# Side-chain changes at a nanobody interface with archaeal ribonuclease P protein component 2

The binder, a nanobody, covers a largely helical surface of ribonuclease P protein component 2 from Archaea, where hydrophobic side chains lie among polar and charged ones. All structures and outcomes described here come from computational prediction, not from measurement.

Target sequence: MILPSSRHKKRYIYFEVISDEKVFKDEVKKGIYDTALRFLGEDGFSKAGIQIVNDNIIRVDSQYKDTMIAVLSLVRRIGEKQIVINTLKTSGSIKKLAKNEVLKKDGKRFSQ

Starting binder: EVQLVESGGGLVQAGGSLRLSCVASGIIVETSPLAWYRQPPGNERDWVATIAFNETRVADSVKGRFTVSRDNAKNTLYLQMNSLEPEDTATYYCWDLPRPIWGQGTLVTVSS

The predicted pose of the binder on its target:
Amino acid sequence: MILPSSRHKKRYIYFEVISDEKVFKDEVKKGIYDTALRFLGEDGFSKAGIQIVNDNIIRVDSQYKDTMIAVLSLVRRIGEKQIVINTLKTSGSIKKLAKNEVLKKDGKRFSQ
Amino acid sequence: EVQLVESGGGLVQAGGSLRLSCVASGIIVETSPLAWYRQPPGNERDWVATIAFNETRVADSVKGRFTVSRDNAKNTLYLQMNSLEPEDTATYYCWDLPRPIWGQGTLVTVSS
């Protein structure tokens, strides 16, 4: 028998923030969490298990990986500043993302 | 119970157009944050588009070619696909962001 907590695999999403203006990492983090809460509701937000790690990597419950990519597409404004969040790669391994983050130059999407 | 049923897929020549439908029950399409995804043969699902209230976003790979819309009276979400390319070949899914439940999808095959 697999315990519920051990059945919930994690996925990591590597993203970039594009803006004409300087935006601070804490502002981006807050914007992502606020947008996720707004569109997922409290129940969905709790189940998604969102944790922003390494400033440009989000960890989520694997069932919510695709949901989170859609949520990121809806983060368009931080205060008065316009932004775009692009998902560059996803992986079940944070080590794999950290290695590839240095080498990624052309915006190519990676499938897992 | 939420149900999303995709339809409208088929075989189409490169350069052609196709409109996919997603008929919903158990949610109100007008107010629900919804997305389109696709799964190319042998690959992971990719995000295609998101619609939430007055906001629509599409992936860079389909920008200018794909458009998301709704018919609220029919509780239906649409994906209009123009200038289709062989790499658009995939099973297409609609998705209710808070509820990560996949339907059967609808297959689109683009021949060169």

Residues are numbered sequentially along each chain, without an antibody numbering scheme. At the start, the binder's CDR1 and CDR2 meet target F39, and CDR2 also reaches S73, L74 and R76. CDR3 lies against target L40, Q63, Y64, T67 and A70, while the framework contacts D66, I69, A70 and S73.

## Contacts of CDR2 and CDR3

Round 1 applies T56->S/P98->V/P100->L to the starting binder. T56 has no stable contact, P98 rests on target L40, and P100 lies against target Q63 and Y64. The combination is computed to be favorable and becomes the running best. V98 and L100 keep the prolines' partners, and the S56 backbone hydrogen-bonds to target R76. Binder E55 gains a salt bridge to target R38, while binder R57 moves away from the like-charged R76 and bonds to target I85 and N86. This polar rearrangement may explain the gain, but no single change can be credited.

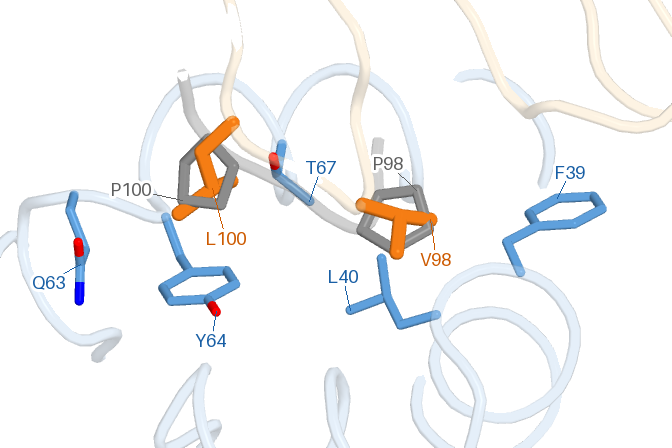
P100->L and P98->V, with old side chains in gray, new ones in orange, and target residues including L40, Q63 and Y64 in blue. Only one of the repeated predictions is pictured each time, with dashes for its possible hydrogen bonds; the description keeps to bonds found in a majority of the models.

Round 2 tests E55->L/S56->D/L100->I, at the binder residues touching target R38, R76 and Q63/Y64, respectively. It is expected to reduce affinity greatly and is dropped. The binder adopts a different pose, with L55 on target Q112, I100 on A70 and S73, and D56 without a lasting partner. Losing the salt bridge may contribute.

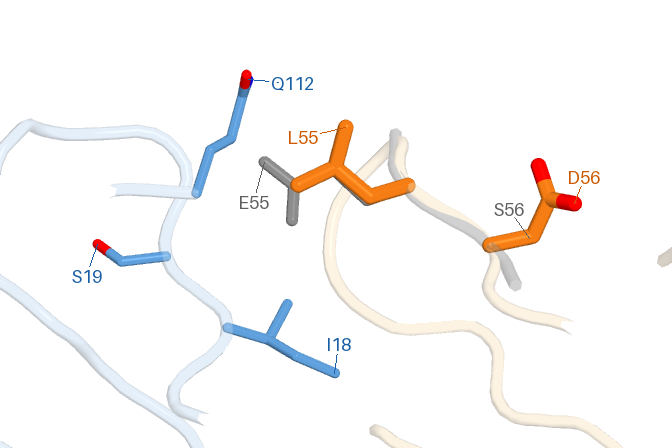
E55->L and S56->D near target I18, S19 and Q112, with the old binder overlaid on the new pose.

## The surface around target T67

Round 3 makes L97->R. Binder L97 lies against target T67 and A70 and bonds to T67 through its backbone. The change is predicted to be very harmful. No reliable pose emerges, perhaps because a long, charged side chain fits poorly against this mostly uncharged patch.

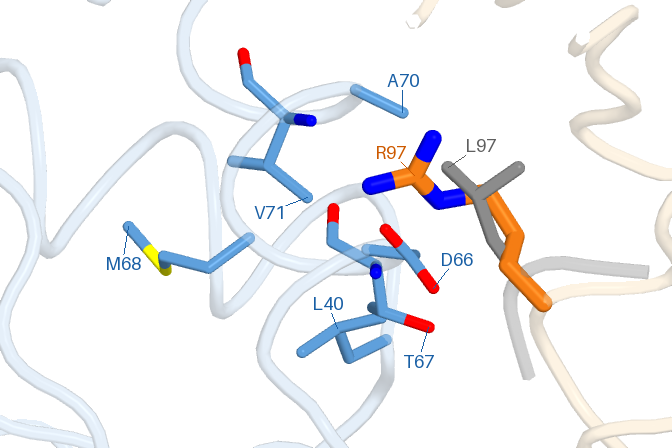
L97->R overlaid on the earlier pose, near target D66, T67, A70 and V71.

Round 4 replaces the same leucine with L97->S. This is expected to enhance affinity, and the variant becomes the running best. Serine keeps both the backbone bond and the packing at target T67 but leaves A70. Binder T50 gains contact with target F39, and binder F53 with R38, although binder W95 loses its bond to T67 and V98 leaves L40. A smaller residue at 97 probably lets CDR2 settle closer to the target.

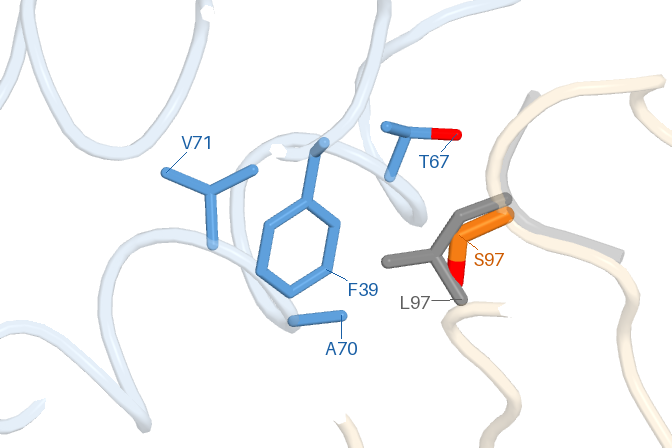
L97->S beside target F39, T67, A70 and V71.

## CDR2 from target R38 to N86

Round 5 introduces S56->Y, where the binder's backbone bonds to target R76. The result is computed to be unfavorable, so serine stays. Tyrosine preserves that bond and binder V98 regains target L40, so the contacts do not explain the decline.

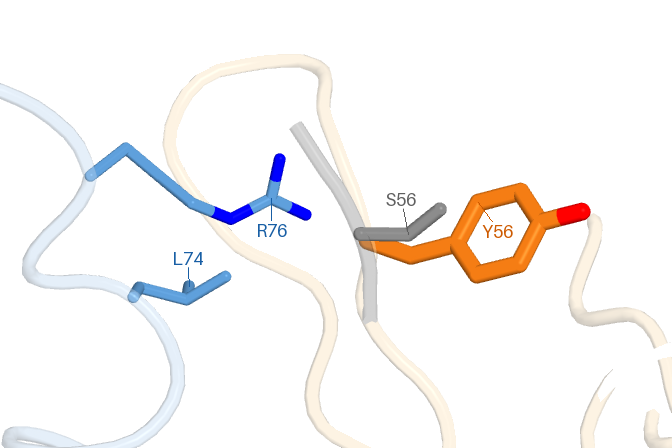
S56->Y near target L74 and R76.

Round 6 makes R57->Y. Binder R57 rests on target S73 and hydrogen-bonds to N86 and to the backbones of S73 and I85. The substitution is predicted to be strongly harmful. The variant has no dependable pose, plausibly because tyrosine cannot reproduce arginine's flexible reach and spread of hydrogen-bond donors.

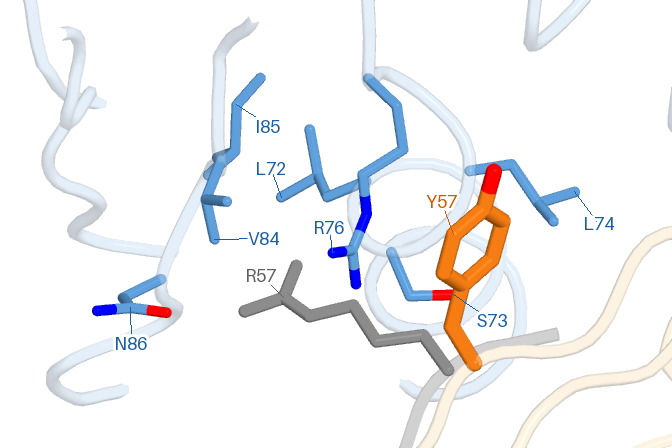
R57->Y near target S73, R76, I85 and N86.

Round 7 combines T50->L/F53->L/R57->F. Besides R57, this replaces binder T50, which bonds to target S73 and touches F39, A70 and L74, and binder F53, which covers target R38 and F39. A large reduction in affinity is expected. The binder cannot be placed with confidence, and the loss of hydrogen-bonding side chains at 50 and 57 is a possible cause.

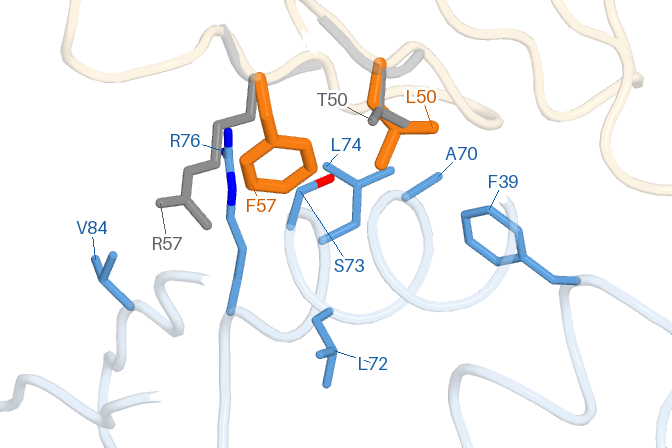
R57->F and T50->L overlaid on the earlier pose, near target F39, S73 and L74.

Round 8 tries T50->D/S56->T/R57->T, at the binder residues that bond to target S73, R76, I85 and N86. The set is computed to be highly unfavorable. Again the pose is uncertain. Aspartate would bring a charge beside hydrophobic target F39 and L74, and threonine is probably too short to substitute for R57.

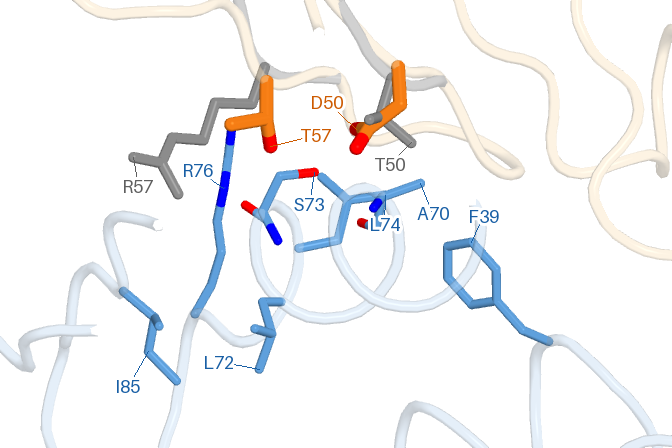
R57->T and T50->D overlaid on the earlier pose, near target F39, S73, L74 and I85.

In round 9, A52->P/R57->P/L100->F alters the binder's contact with target F39, the R57 network, and the contact with target Q63 and Y64. The prediction is of severe harm. No trustworthy pose results. Proline cannot supply arginine's bonds and may also distort CDR2.

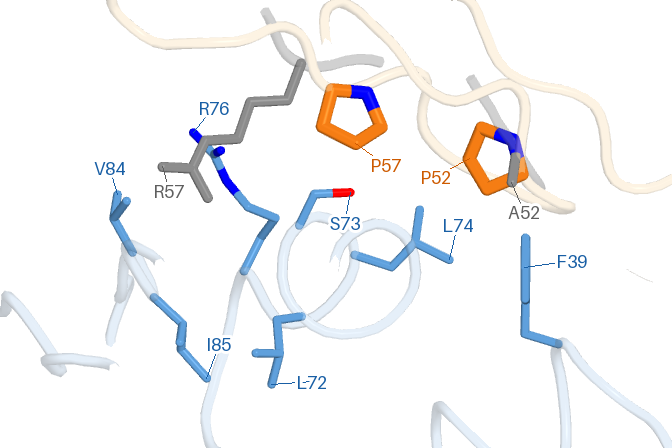
R57->P and A52->P near target F39, S73 and I85.

Round 10 applies R57->T alone, at the residue linking the binder to target S73, I85 and N86. Affinity is expected to fall sharply. Threonine still touches S73 but makes none of arginine's hydrogen bonds, and binder T50 loses target A70. Packing at 57 therefore appears insufficient without the polar network.

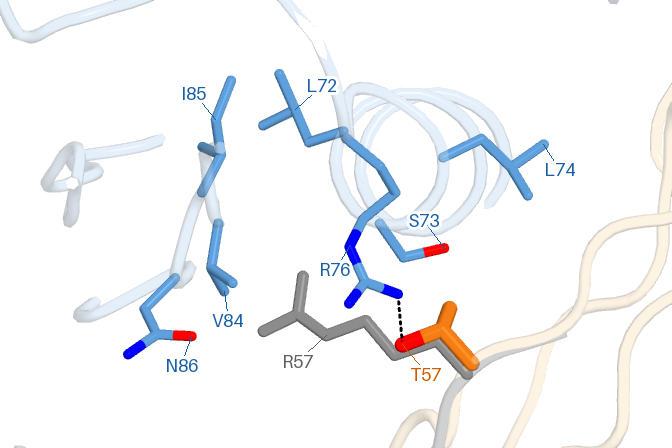
R57->T near target S73, I85 and N86.

Round 11 makes F53->K, replacing the binder ring that lies on target R38 and F39. This is computed to be very unfavorable. Lysine finds no stable partner, and a new bond from binder D60 to target N86 does not compensate. An aromatic ring likely suits both target side chains, whereas lysine brings a positive charge toward R38.

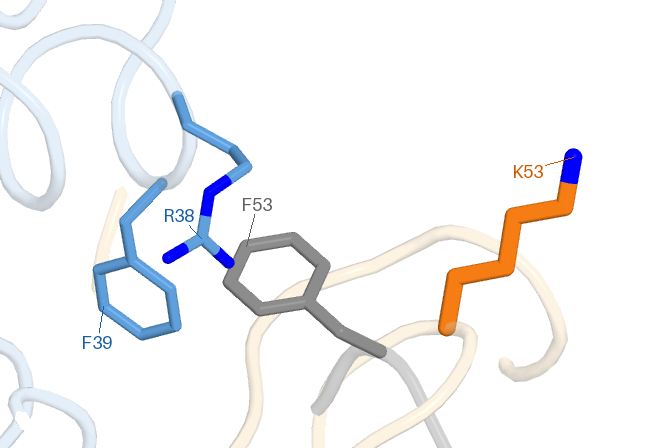
F53->K beside target R38 and F39.

## The loops around target F39 and A70

Round 12 applies S56->E/S97->L/L100->P, still to the round 4 design. These binder residues contact target R76, T67 and Q63/Y64, respectively. Together the changes are predicted to be highly harmful. E56 has no persistent contact and P100 keeps only Y64. L97 regains target A70 and binder W95 bonds to T67 again, but T50 loses target F39 and A70, and F53 loses R38. This largely reverses round 4, consistent with leucine holding CDR2 away, though the other changes may contribute.

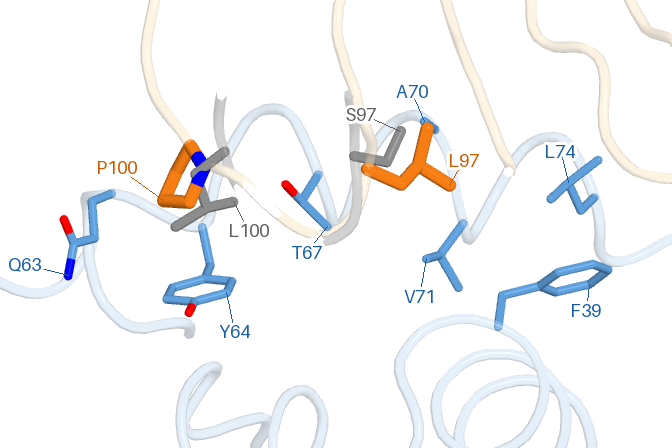
S97->L and L100->P near target Q63, Y64, T67 and A70.

Round 13 tests T50->Q/F53->L/L100->V. In the binder, T50 sits among target F39, A70, S73 and L74, F53 on R38 and F39, and L100 on Q63 and Y64. The variant is computed to be strongly unfavorable. Its pose is unresolved, so crowding by glutamine and loss of the aromatic ring are only possible explanations.

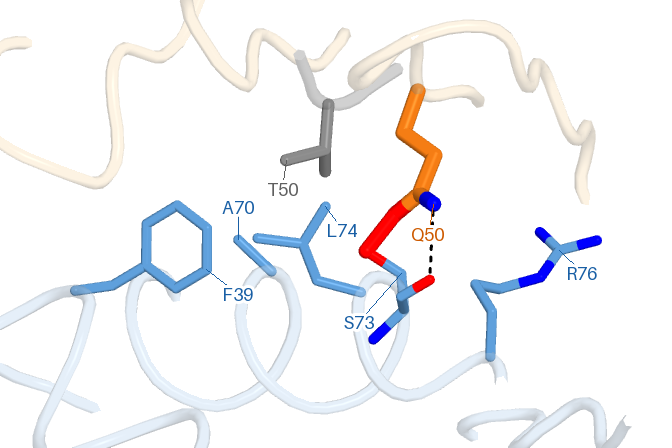
T50->Q among target F39, A70, S73 and L74.

Round 14 makes P33->Y/R57->M/S97->L, at binder residues touching target F39, S73/I85/N86 and T67, respectively. These changes are expected to reduce affinity substantially. No convincing pose is found. Methionine lacks arginine's donors, and the added bulk at 33 and 97 may crowd the interface.

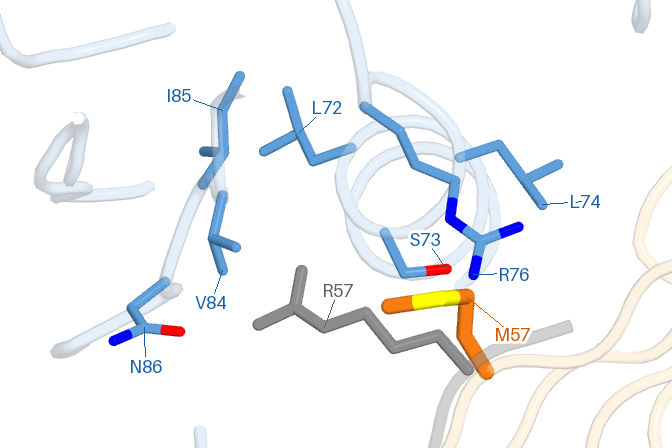
R57->M near target S73, I85 and N86.

Round 15 introduces I28->T/S97->A/R99->N. Binder I28 and R99 have no stable target contacts, while S97 touches and bonds to target T67. The set is predicted to be helpful and becomes the running best. A97 keeps the T67 contacts and adds target F39, and binder W95 recovers its bond to T67. T28 and N99 remain without partners. Alanine's small, nonpolar side chain is a plausible source of the gain, but its effect is not isolated.

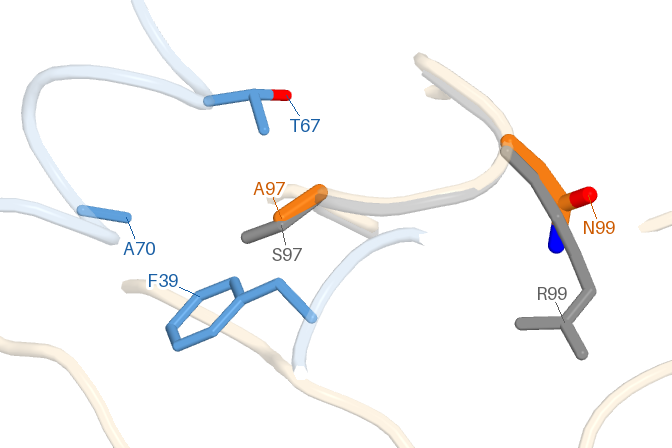
S97->A and R99->N, with target F39, T67 and A70.

Round 16 tries N54->G/S56->T/A97->L. Binder N54 has no lasting contact, S56 bonds to target R76, and A97 touches target F39 and T67. The outcome is computed to be very unfavorable. G54 has no partner and T56 keeps the backbone bond, but L97 trades F39 for A70. Binder T50 loses target F39, F53 loses R38, and R57 loses I85 and sits near the like-charged R76. The pattern again suggests that leucine displaces CDR2, although the other changes cannot be excluded.

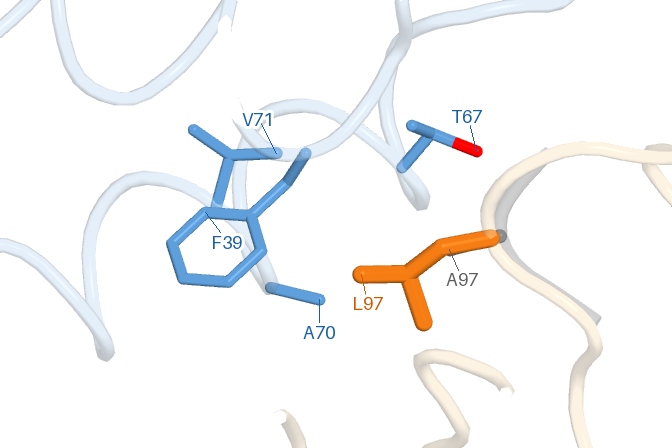
A97->L beside target F39, T67, A70 and V71.

## What the target favors

The best design overall is that of round 15, carrying I28->T/T56->S/L97->A/P98->V/R99->N/P100->L. It is computed to be far more favorable than the start, with a confidently predicted interface.

Final binder: EVQLVESGGGLVQAGGSLRLSCVASGITVETSPLAWYRQPPGNERDWVATIAFNESRVADSVKGRFTVSRDNAKNTLYLQMNSLEPEDTATYYCWDAVNLIWGQGTLVTVSS

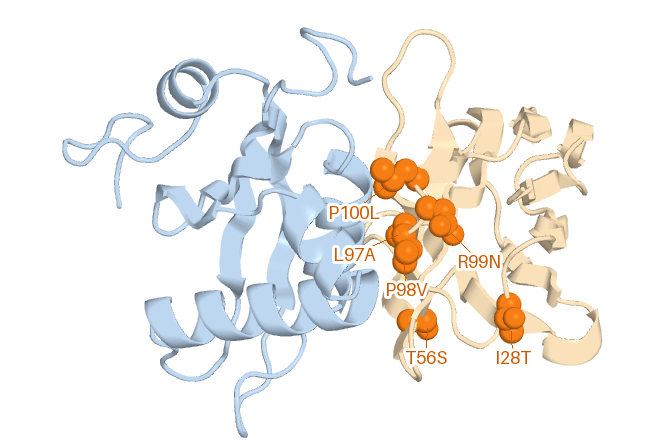
The whole final complex, with the target in pale blue, the binder in pale orange, and side chains that differ from the start as orange spheres.

The predictions favor a binder that surrounds target F39 with compact side chains (P33, T50, A52 and A97) and lays the aromatic F53 across target R38 and F39. They favor arginine at binder 57, bonding to target S73, I85 and N86, with T50 also bonding to S73. Binder 97 does best as a small residue, serine or alanine, whose backbone bonds to target T67. Serine is preferred to tyrosine at binder 56, where the backbone bonds to target R76.

Binder L100 covers target Y64, though it is never changed alone. Binder Y37, W95 and W102 lie against target D66, and W47 against I69 and S73, but these aromatic residues are untested.

The predictions argue against replacing binder R57, placing lysine at 53 near target R38, or putting leucine or arginine at 97. Larger or charged residues at binder 50 and acidic ones at 56 also fare poorly, although only in combination with other changes.